# Mutating a minibinder against a MarR family regulator

Midway along one helix of this target sits a phenylalanine, a greasy ring with a charged arginine right next door. The protein is a DNA-binding MarR family transcriptional regulator from Pseudomonadota, and our binder is a helical miniprotein of 79 residues. The structures and binding effects described here all come from computation, not measurement.

Target sequence: MEKRTRRGEILTELILEIFRVNGEMLDIGNDLTRPHGLTSARWQVMGAVELAGQALTVSQIARRMGLARQGVQRIVNDLEKMELVIAERNLDHKRAPLFSISKAGEKVMAKIDKAQAQWVNRISRTLGEGELEQALQTLRTIRDRSEIHKPE

Starting binder: SKSLGDKFFSLMQLNTEVIQNGKLDDKKLKKAAEVLDEEDVKALLKVVEYAKDFLEEEEIKEMRKKLKDLLKKVKKREQ

Predicted starting complex, target first:
């Protein structure tokens, strides 16, 4: 049986901690977005559209997020009812509307961005810049190597 | 080291089931009760709460119940 090296054990523990941190960040996202009637999931759907820089179908949003299309459709319907996203005609596929962020949605996203900035400024006060930069670089290295050295 | 690998595998599998399947396999939950700690299960519960906007209410209710039962088993084991 193959045993982990010391470095392999530390990397495995780091990956486990990333799962735990992810859970905490989802809770923080719920807190930051609650004043606007949103959740982390709804915020992330809007973020996916915003990051794409173009209108997207529900299927494209779901693919980008790694989520089931049917669930993303539910979120997009809710966001449309809230007037935070708007449907646009899709000349390539008449039955698959394209969605973009509305003007009201842009204002909400800007307010959430401000709240997120305030939150990270608060919690980072006790963290050194060198600590943060080193952690960031290590995480980027892990991501880059994982993309190159996929399991056989 | 063996426990670490089992924990990693168990947590990864359950996280994927929550996000992609909307249900938790009973065999995987039984193994999770042996290897996960309280913080792992709490993290999974947070993922279930995230998923409630894009999964069916009944799926969420069942997964929440199963994970709360798992949390009780893990807490008892850690005593």
């Amino acid at each position: 049986m193959e045993k982990r090296t010391r470095r392999g054990e530390i990397l495995t523990e780091l990956i486990l901690e990333i799962f735990r941190v992810n859970g905490e960040m989802l809770d923080i996202g719920n807190d930051l977005t609650r004043p606007h009637g949103l959740t982390s999931a709804r915020w992330q759907v809007m973020g996916a559209v915003e990051l794409a820089g173009q209108a997207l179908t529900v299927s494209q949003i779901a693919r980008r997020m790694g989520l089931a299309r049917q669930g993303v459709q539910r979120i997009v319907n809710d966001l449309e009812k809230m007037e935070l996203v708007i449907a646009e005609r899709n000349l390539d596929h008449k039955r698959a509307p394209l969605f973009s962020i509305s003007k009201a949605g842009e204002k909400v996203m800007a307010k959430i961005d401000k709240a997120q900035a305030q939150w990270v400024n608060r919690i980072s006060r006790t963290l050194g810049e060198g600590e943060l930069e080193q952690a960031l670089q290590t995480l980027r290295t892990i991501r880059d190597r994982s993309e190159i050295h996929k399991p056989e | 080291s063996k426990s670490l690998g089992d924990k990693f595998f168990s947590l990864m599998q359950l996280n994927t089931e929550v996000i992609q399947n909307g249900k938790l396999d009973d065999k995987k939950l039984k193994k999770a009760a042996e290897v996960l700690d309280e913080e792992d299960v709490k993290a999974l519960l947070k993922v279930v709460e995230y998923a409630k906007d894009f999964l069916e209410e009944e799926e969420i209710k069942e997964m929440r119940k199963k994970l709360k039962d798992l949390l009780k088993k893990v807490k008892k084991r850690e005593q």

At the outset, the binder's first helix lays Leu4, Phe8, Leu11 and Met12 along the target helix that carries Phe19. The binder's third helix runs from the target's Arg20 across to its Ile75. Each step mutates the parent sequence, meaning the best design so far, and is judged against it.

## Step 1: F54M/E56P

Once F54M/E56P is in the sequence, predicted affinity is higher. Binder Phe54, at the end of the third helix, touches the target's Ala41, Leu67, Gly71 and Ile75, while methionine keeps only the last two. In the following loop, Pro56 gives up the salt bridge from Glu56 to target Arg74.

Lost contacts do not explain a gain, though a flexible methionine may fit more comfortably and proline may steady the loop. This pair becomes the parent sequence.

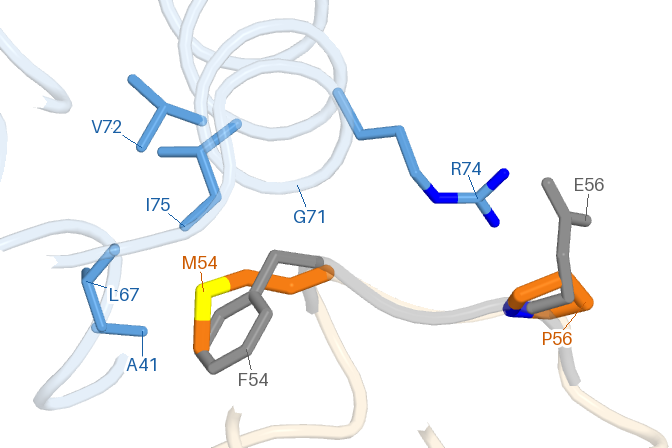
F54M/E56P near the target's Leu67, Gly71, Arg74 and Ile75, with old side chains in gray, new ones in orange and target residues in blue. Only one of the repeated predictions is pictured each time, with dashes for its possible hydrogen bonds; a bond that most other predictions lack is treated as absent in the text.

## Step 2: N15L/D53W

For this binder, N15L/D53W is predicted to hinder binding severely. In the parent, Asn15 on the first helix only grazes target Phe19. Asp53 on the third hydrogen-bonds to target Thr39, rests against Ile75 and forms a salt bridge with Arg42. The variant cannot be placed reliably on the target, so its contacts are unknown. A bulky tryptophan in that polar spot is a plausible cause, and the parent stays.

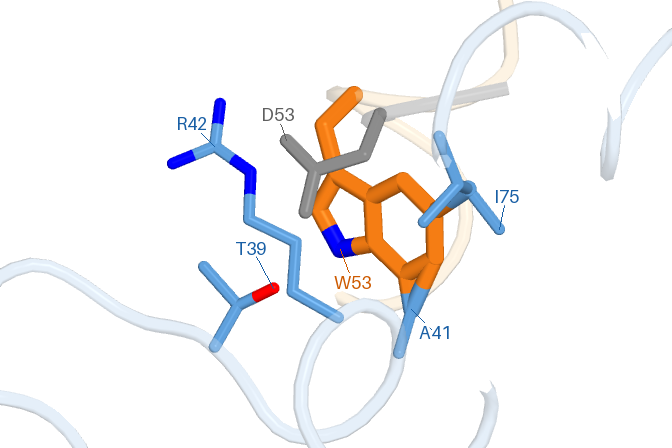
D53W with the target's Thr39, Ala41, Arg42 and Ile75.

## Step 3: M12L/A43R

Modelled in complex with the target, the M12L/A43R variant is seemingly a much weaker binder. Binder Met12 lies against target Phe19, which the shorter leucine hardly reaches. On the third helix, Arg43 keeps alanine's contact with target Arg20 and adds a salt bridge to Glu24, but binder Glu39 loses touch with Arg20. Looser packing or crowding between the arginines could outweigh the new bridge. Neither mutation is kept.

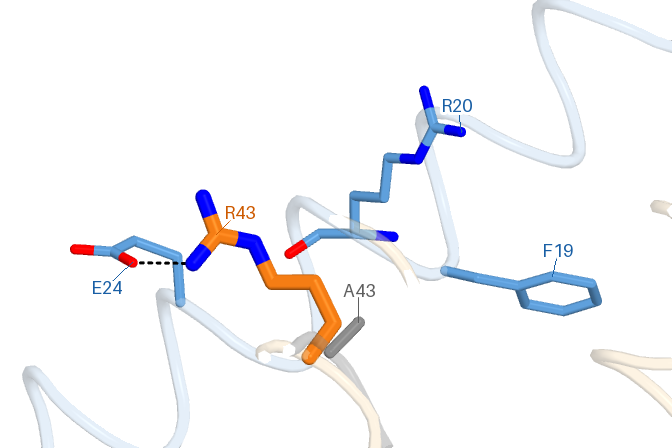
A43R beside the target's Phe19, Arg20 and Glu24.

## Step 4: K7E/M54F

Once K7E/M54F is made, the modelled interaction with the target is undermined. On the binder's first helix, Glu7 still touches target Leu16 and replaces lysine's like-charge encounter with Arg20 by a salt bridge. Phe54 regains the target's Ala41 and Leu67. Both changes look attractive, so the contacts leave this loss unexplained. We keep the parent.

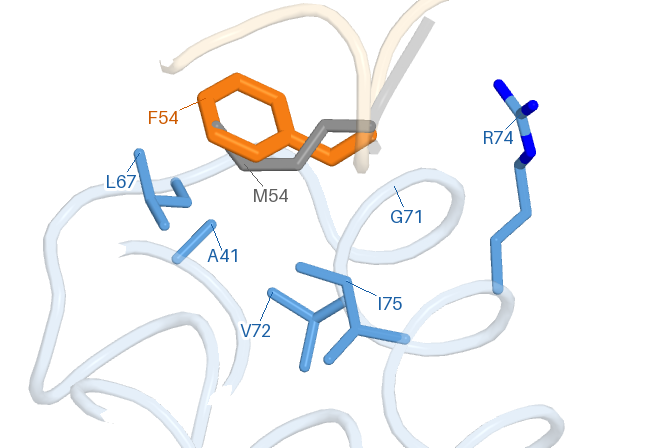
M54F among the target's Ala41, Leu67, Gly71 and Ile75.

## Step 5: N15L/K46L/D53Q

With N15L/K46L/D53Q in the sequence, expected affinity is far lower. Binder Leu15 settles against target Phe19, but the third helix gives up two charges. Leu46 touches the target's Glu24 and Asp27 without lysine's salt bridges to them. Gln53 has only a hydrogen bond to target Arg42 where aspartate had a salt bridge, and it loses the Thr39 hydrogen bond and Ile75 contact. The missing charge pairs probably cost more than the added packing returns, and the variant is dropped.

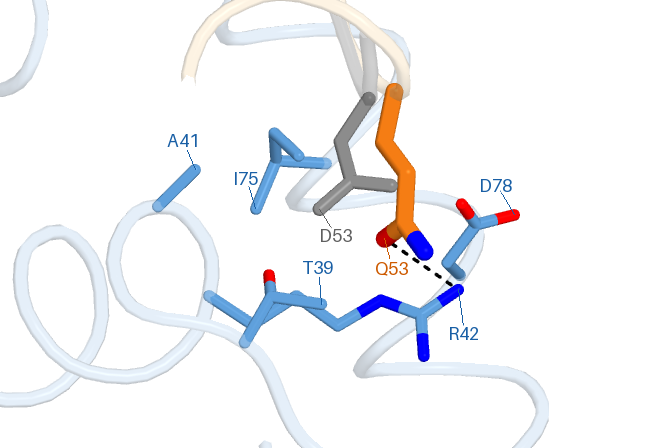
D53Q with the target's Thr39, Arg42 and Ile75.

## Step 6: Y50F/M54F/E58K

Y50F/M54F/E58K is predicted to hinder binding badly. On the binder's third helix, Phe50 keeps tyrosine's packing against the target's Leu26, Ser40, Ala41 and Gln44, but has no hydroxyl to hydrogen-bond with Gln44. Phe54 adds target Leu67, and position 58, on the fourth helix, makes no lasting contact either way. This is another loss involving Phe54, although the three effects cannot be separated. The parent stands.

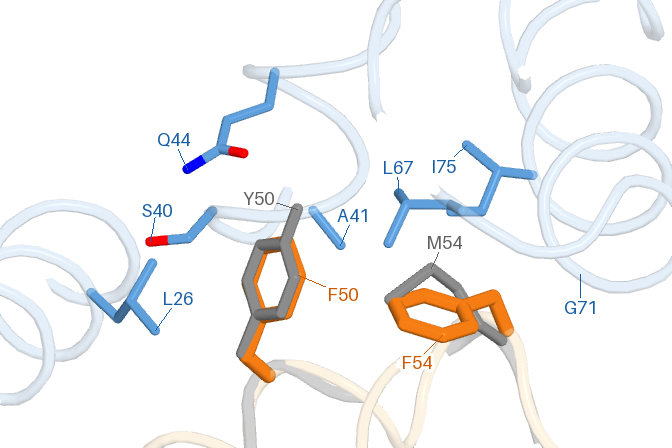
Y50F/M54F against the target's Leu26, Gln44, Leu67 and Ile75.

## Step 7: G5D

In the modelled complex, the G5D variant appears to be a weaker binder. Gly5, early in the binder's first helix, barely meets target Arg4, whereas aspartate forms a salt bridge with it. Elsewhere, the binder's Ala43, Leu44 and Val47 gain contact with target Phe19, while Phe8 loses target Ile15. The new bridge may pull the helix from its preferred seat, so Gly5 stays.

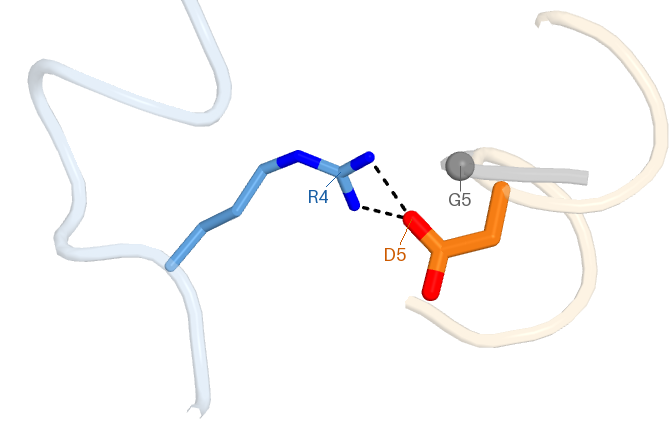
G5D next to the target's Arg4.

## Step 8: M54I

Once M54I is made, the computed interaction is weakened. Binder Ile54 keeps target Gly71, trades Ile75 for Ala41 and Leu67, and gains a backbone hydrogen bond to Arg74. Because this mutation comes alone, it shows a preference for methionine here. An unbranched, flexible chain may suit this surface better than a stiffer branch or ring. Met54 is retained.

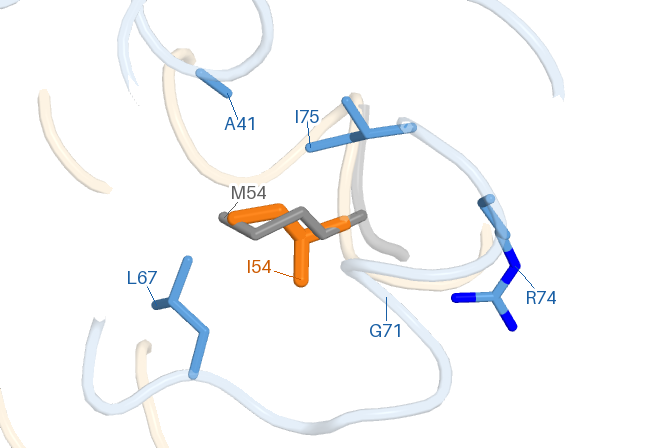
M54I with the target's Ala41, Leu67, Gly71, Arg74 and Ile75.

## Step 9: N15Q/D40A

With N15Q/D40A in place, predicted affinity is lower. The longer Gln15 brings the binder into fuller contact with target Phe19. Meanwhile Ala40, on the third helix, loses aspartate's salt bridge to target Arg20 and has no steady partner. That bridge is the likelier source of the loss, and the parent is unchanged.

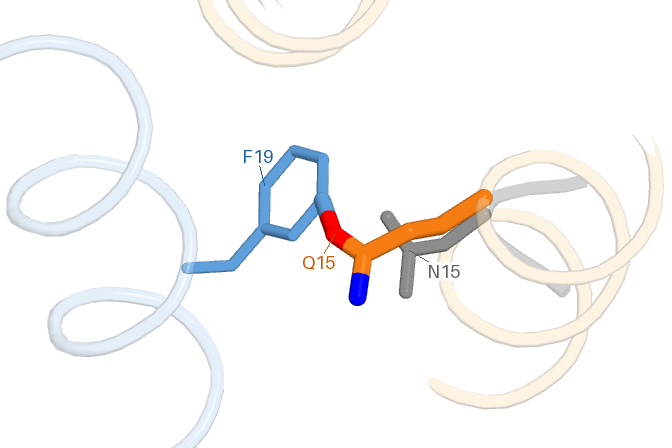
N15Q beside the target's Phe19.

## Step 10: F8R/E39Y

For this binder, F8R/E39Y is expected to hinder binding greatly. Binder Phe8 covers the target's Thr12, Ile15 and Leu16. Arginine loses Ile15 and brings a positive charge close to target Arg4. Binder Tyr39 touches target Arg20 as glutamate did, but without a complementary charge. Both mutations plausibly worsen the charge match, and both are discarded.

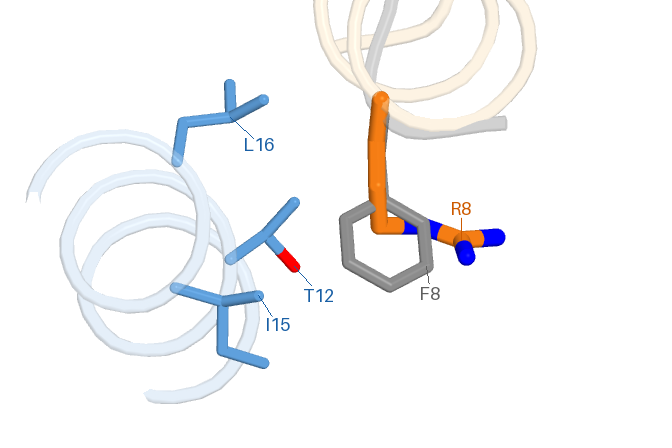
F8R over the target's Thr12, Ile15 and Leu16.

## Step 11: F8K/D53W/P56W

The F8K/D53W/P56W variant models as a far weaker binder. It has no trustworthy bound arrangement, so we know only what is replaced: the binder's Phe8 on its hydrophobic patch, Asp53 with its polar partners, and Pro56, which skims target Arg74. Disturbing both ends of the interface may be too much. The parent carries on.

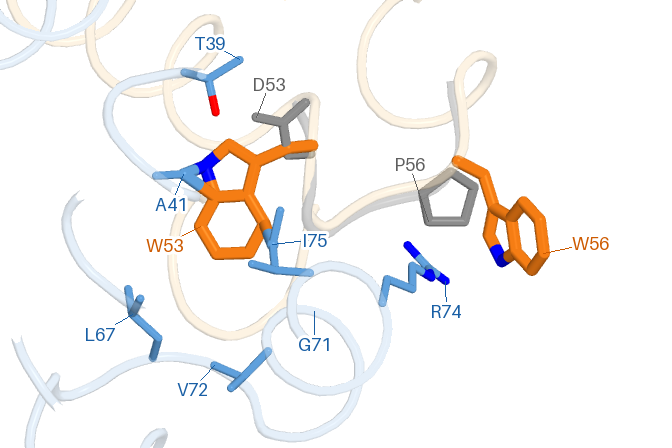
D53W/P56W with the target's Thr39, Gly71, Arg74 and Ile75.

## Step 12: G5S/F8Y/D53A

Once G5S/F8Y/D53A is made, the predicted interaction is severely undermined. Again, the binder's position is too uncertain to read contacts. Serine adds a small side chain near target Arg4, tyrosine brings a hydroxyl to the patch around target Ile15, and alanine cannot reproduce aspartate's bonds to target Thr39 and Arg42. Any of these could contribute, and none is kept.

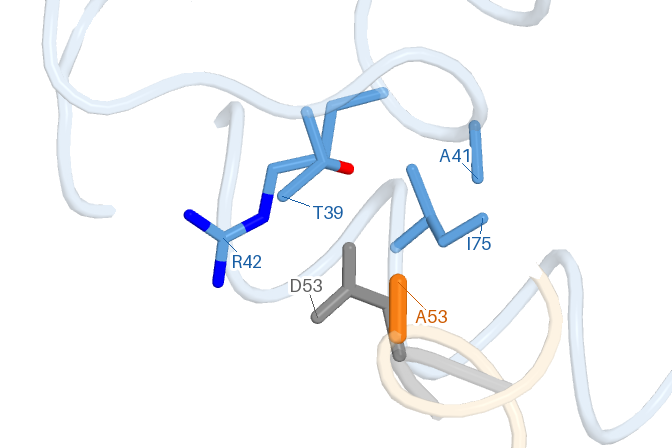
D53A with the target's Thr39, Ala41, Arg42 and Ile75.

## Step 13: K46T

With K46T in the sequence, computed affinity is lower. Binder Thr46 still touches the target's Gly23 and Asp27, but the salt bridges to Glu24 and Asp27 disappear. As a lone mutation, it supports the idea that this acidic pair favors a long, positive side chain, which also fits the leucine result in step 5. Lys46 stays.

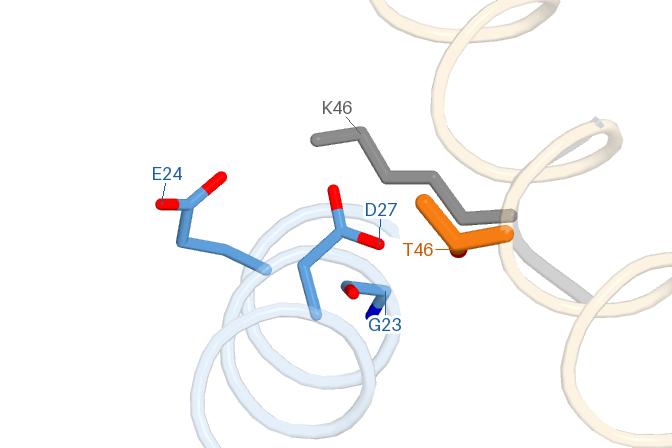
K46T facing the target's Gly23, Glu24 and Asp27.

## Step 14: L55W

For this binder, L55W is predicted to help binding. Leu55, in the loop after the third helix, only brushes target Arg74, whereas tryptophan lies against target Ala68. Binder Ile19 also gains target Leu67, and the binder's Ala43 and Leu44 meet target Phe19.

The broad ring probably covers loop surface that leucine leaves open. The Phe19 contacts alone are a weaker explanation, since they also appear with G5D. Trp55 joins the parent sequence.

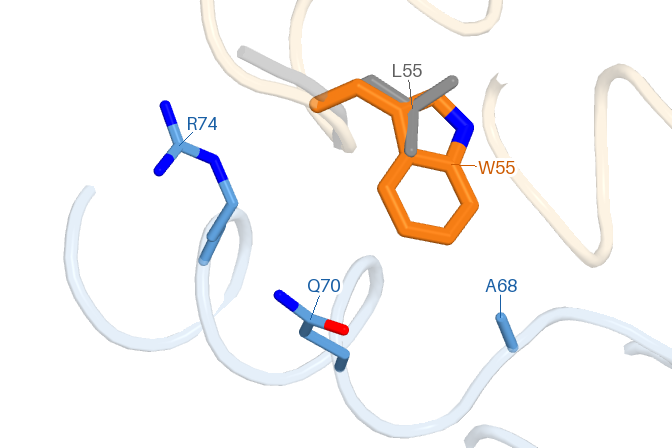
L55W near the target's Ala68, Gln70 and Arg74.

## Step 15: F9A/I19L/Y50F

Modelled with the target, the F9A/I19L/Y50F variant is seemingly a stronger binder. On the binder's first helix, position 9 has no steady contact before or after, and Leu19 touches target Leu67 as isoleucine did. Phe50 keeps tyrosine's packing, which now includes Leu67, but loses the hydrogen bond to target Gln44. Binder Asp53 picks up target Ala41.

These small shifts do not reveal which mutation helps. They do suggest that the Gln44 hydrogen bond is dispensable here, despite step 6. All three enter the parent sequence.

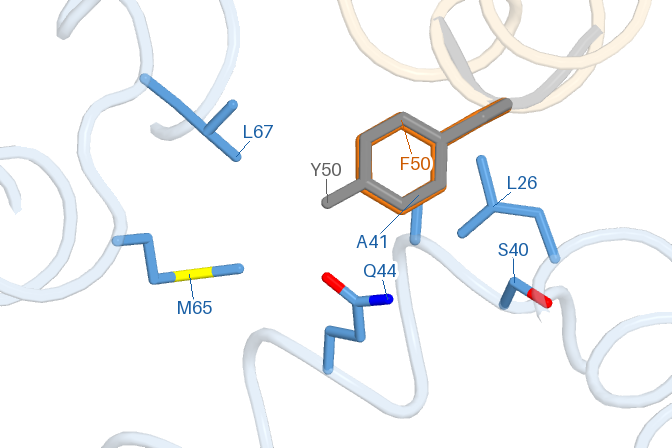
Y50F among the target's Leu26, Ser40, Ala41, Gln44 and Leu67.

## Step 16: K2E/S3K/V18I

Once K2E/S3K/V18I is made, the modelled interaction is about the same as the parent's. All three positions lie on the binder's first helix, and none holds a steady target contact before or after, which probably explains the indifference. The parent is retained.

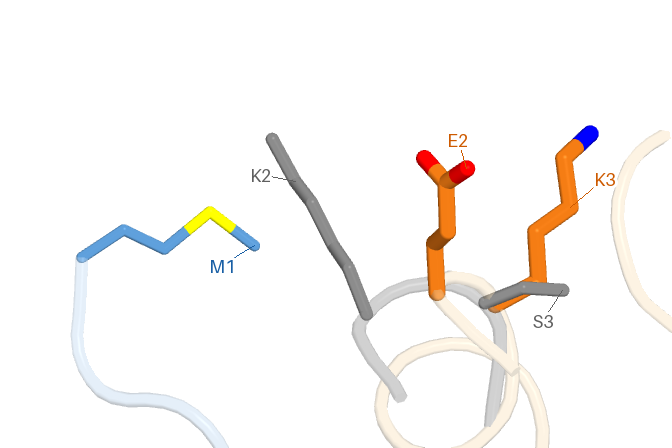
K2E/S3K with the target's Met1.

## Step 17: K52R/D53N/M54V

With K52R/D53N/M54V in the sequence, predicted affinity is much lower. At the end of the binder's third helix, Arg52 loses lysine's faint touch on target Thr39, and Val54 loses the contact methionine now makes with target Leu67. Asn53 preserves aspartate's packing and Thr39 hydrogen bond and avoids the like charge of target Asp78, but its link to Arg42 becomes just a hydrogen bond. The missing charge and the short, branched valine are both suspects. The variant is set aside.

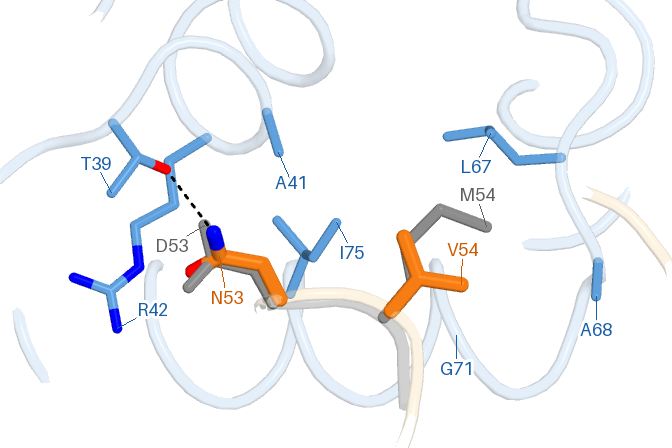
D53N/M54V with the target's Thr39, Arg42, Leu67 and Gly71.

## Step 18: L19F/L44A/W55E

L19F/L44A/W55E is expected to hinder binding sharply. The new phenylalanine at binder position 19 still touches target Leu67. Binder Ala44, however, no longer reaches the target's Phe19, and Glu55 exchanges tryptophan's contact with target Ala68 for a glancing one with Arg74. Binder Asp53 also slips off target Ala41. Lost hydrophobic coverage is the likely cost, and the parent stays.

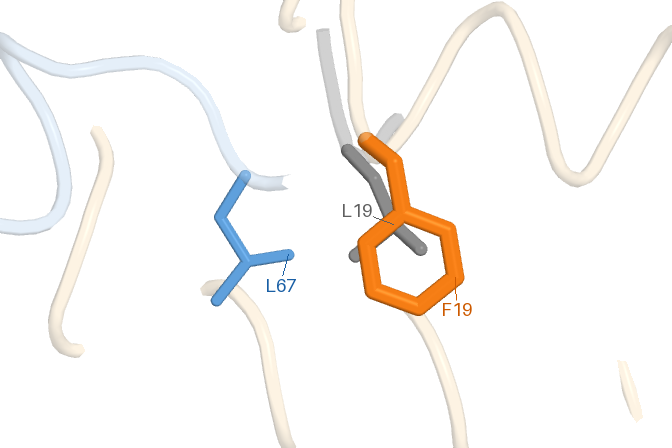
L19F beside the target's Leu67.

## The resulting design

The best design comes from step 15 and carries F9A/I19L/Y50F/F54M/L55W/E56P. It is predicted to bind far better than the starting sequence, with a confidently modelled interface.

Final binder: SKSLGDKFASLMQLNTEVLQNGKLDDKKLKKAAEVLDEEDVKALLKVVEFAKDMWPEEEIKEMRKKLKDLLKKVKKREQ

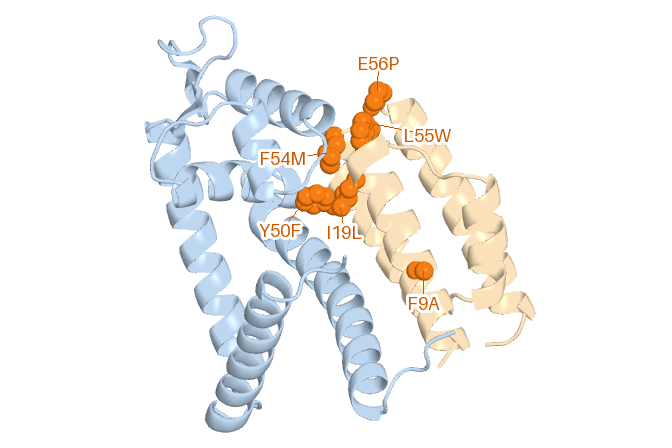
The whole final complex, with the target in pale blue, the binder in pale orange and side chains that differ from the start as orange spheres.

## What this target wants

The predictions favor hydrophobic cover along the target's Phe19 helix. The binder's Leu4 and Phe8 take the stretch around Thr12, while its Leu11, Met12, Asn15, Ala43, Leu44 and Val47 surround the ring. Farther along, they favor an aromatic ring at binder position 50, a flexible methionine at 54 and tryptophan at 55, with binder Leu19 against target Leu67.

They also favor matched charges: binder Asp37 and Asp40 for target Arg20, binder Lys46 for target Glu24 and Asp27, and binder Asp53 for target Arg42 and its polar neighbor Thr39. Every variant that replaces Phe8 or Asp53 fares far worse in the models, though always alongside other mutations.

The predictions argue against removing those charges, putting charged or polar groups at binder position 8, or stiffening position 54. An extra salt bridge is no guarantee either, as those introduced at binder positions 5, 7 and 43 all come with weaker predicted binding.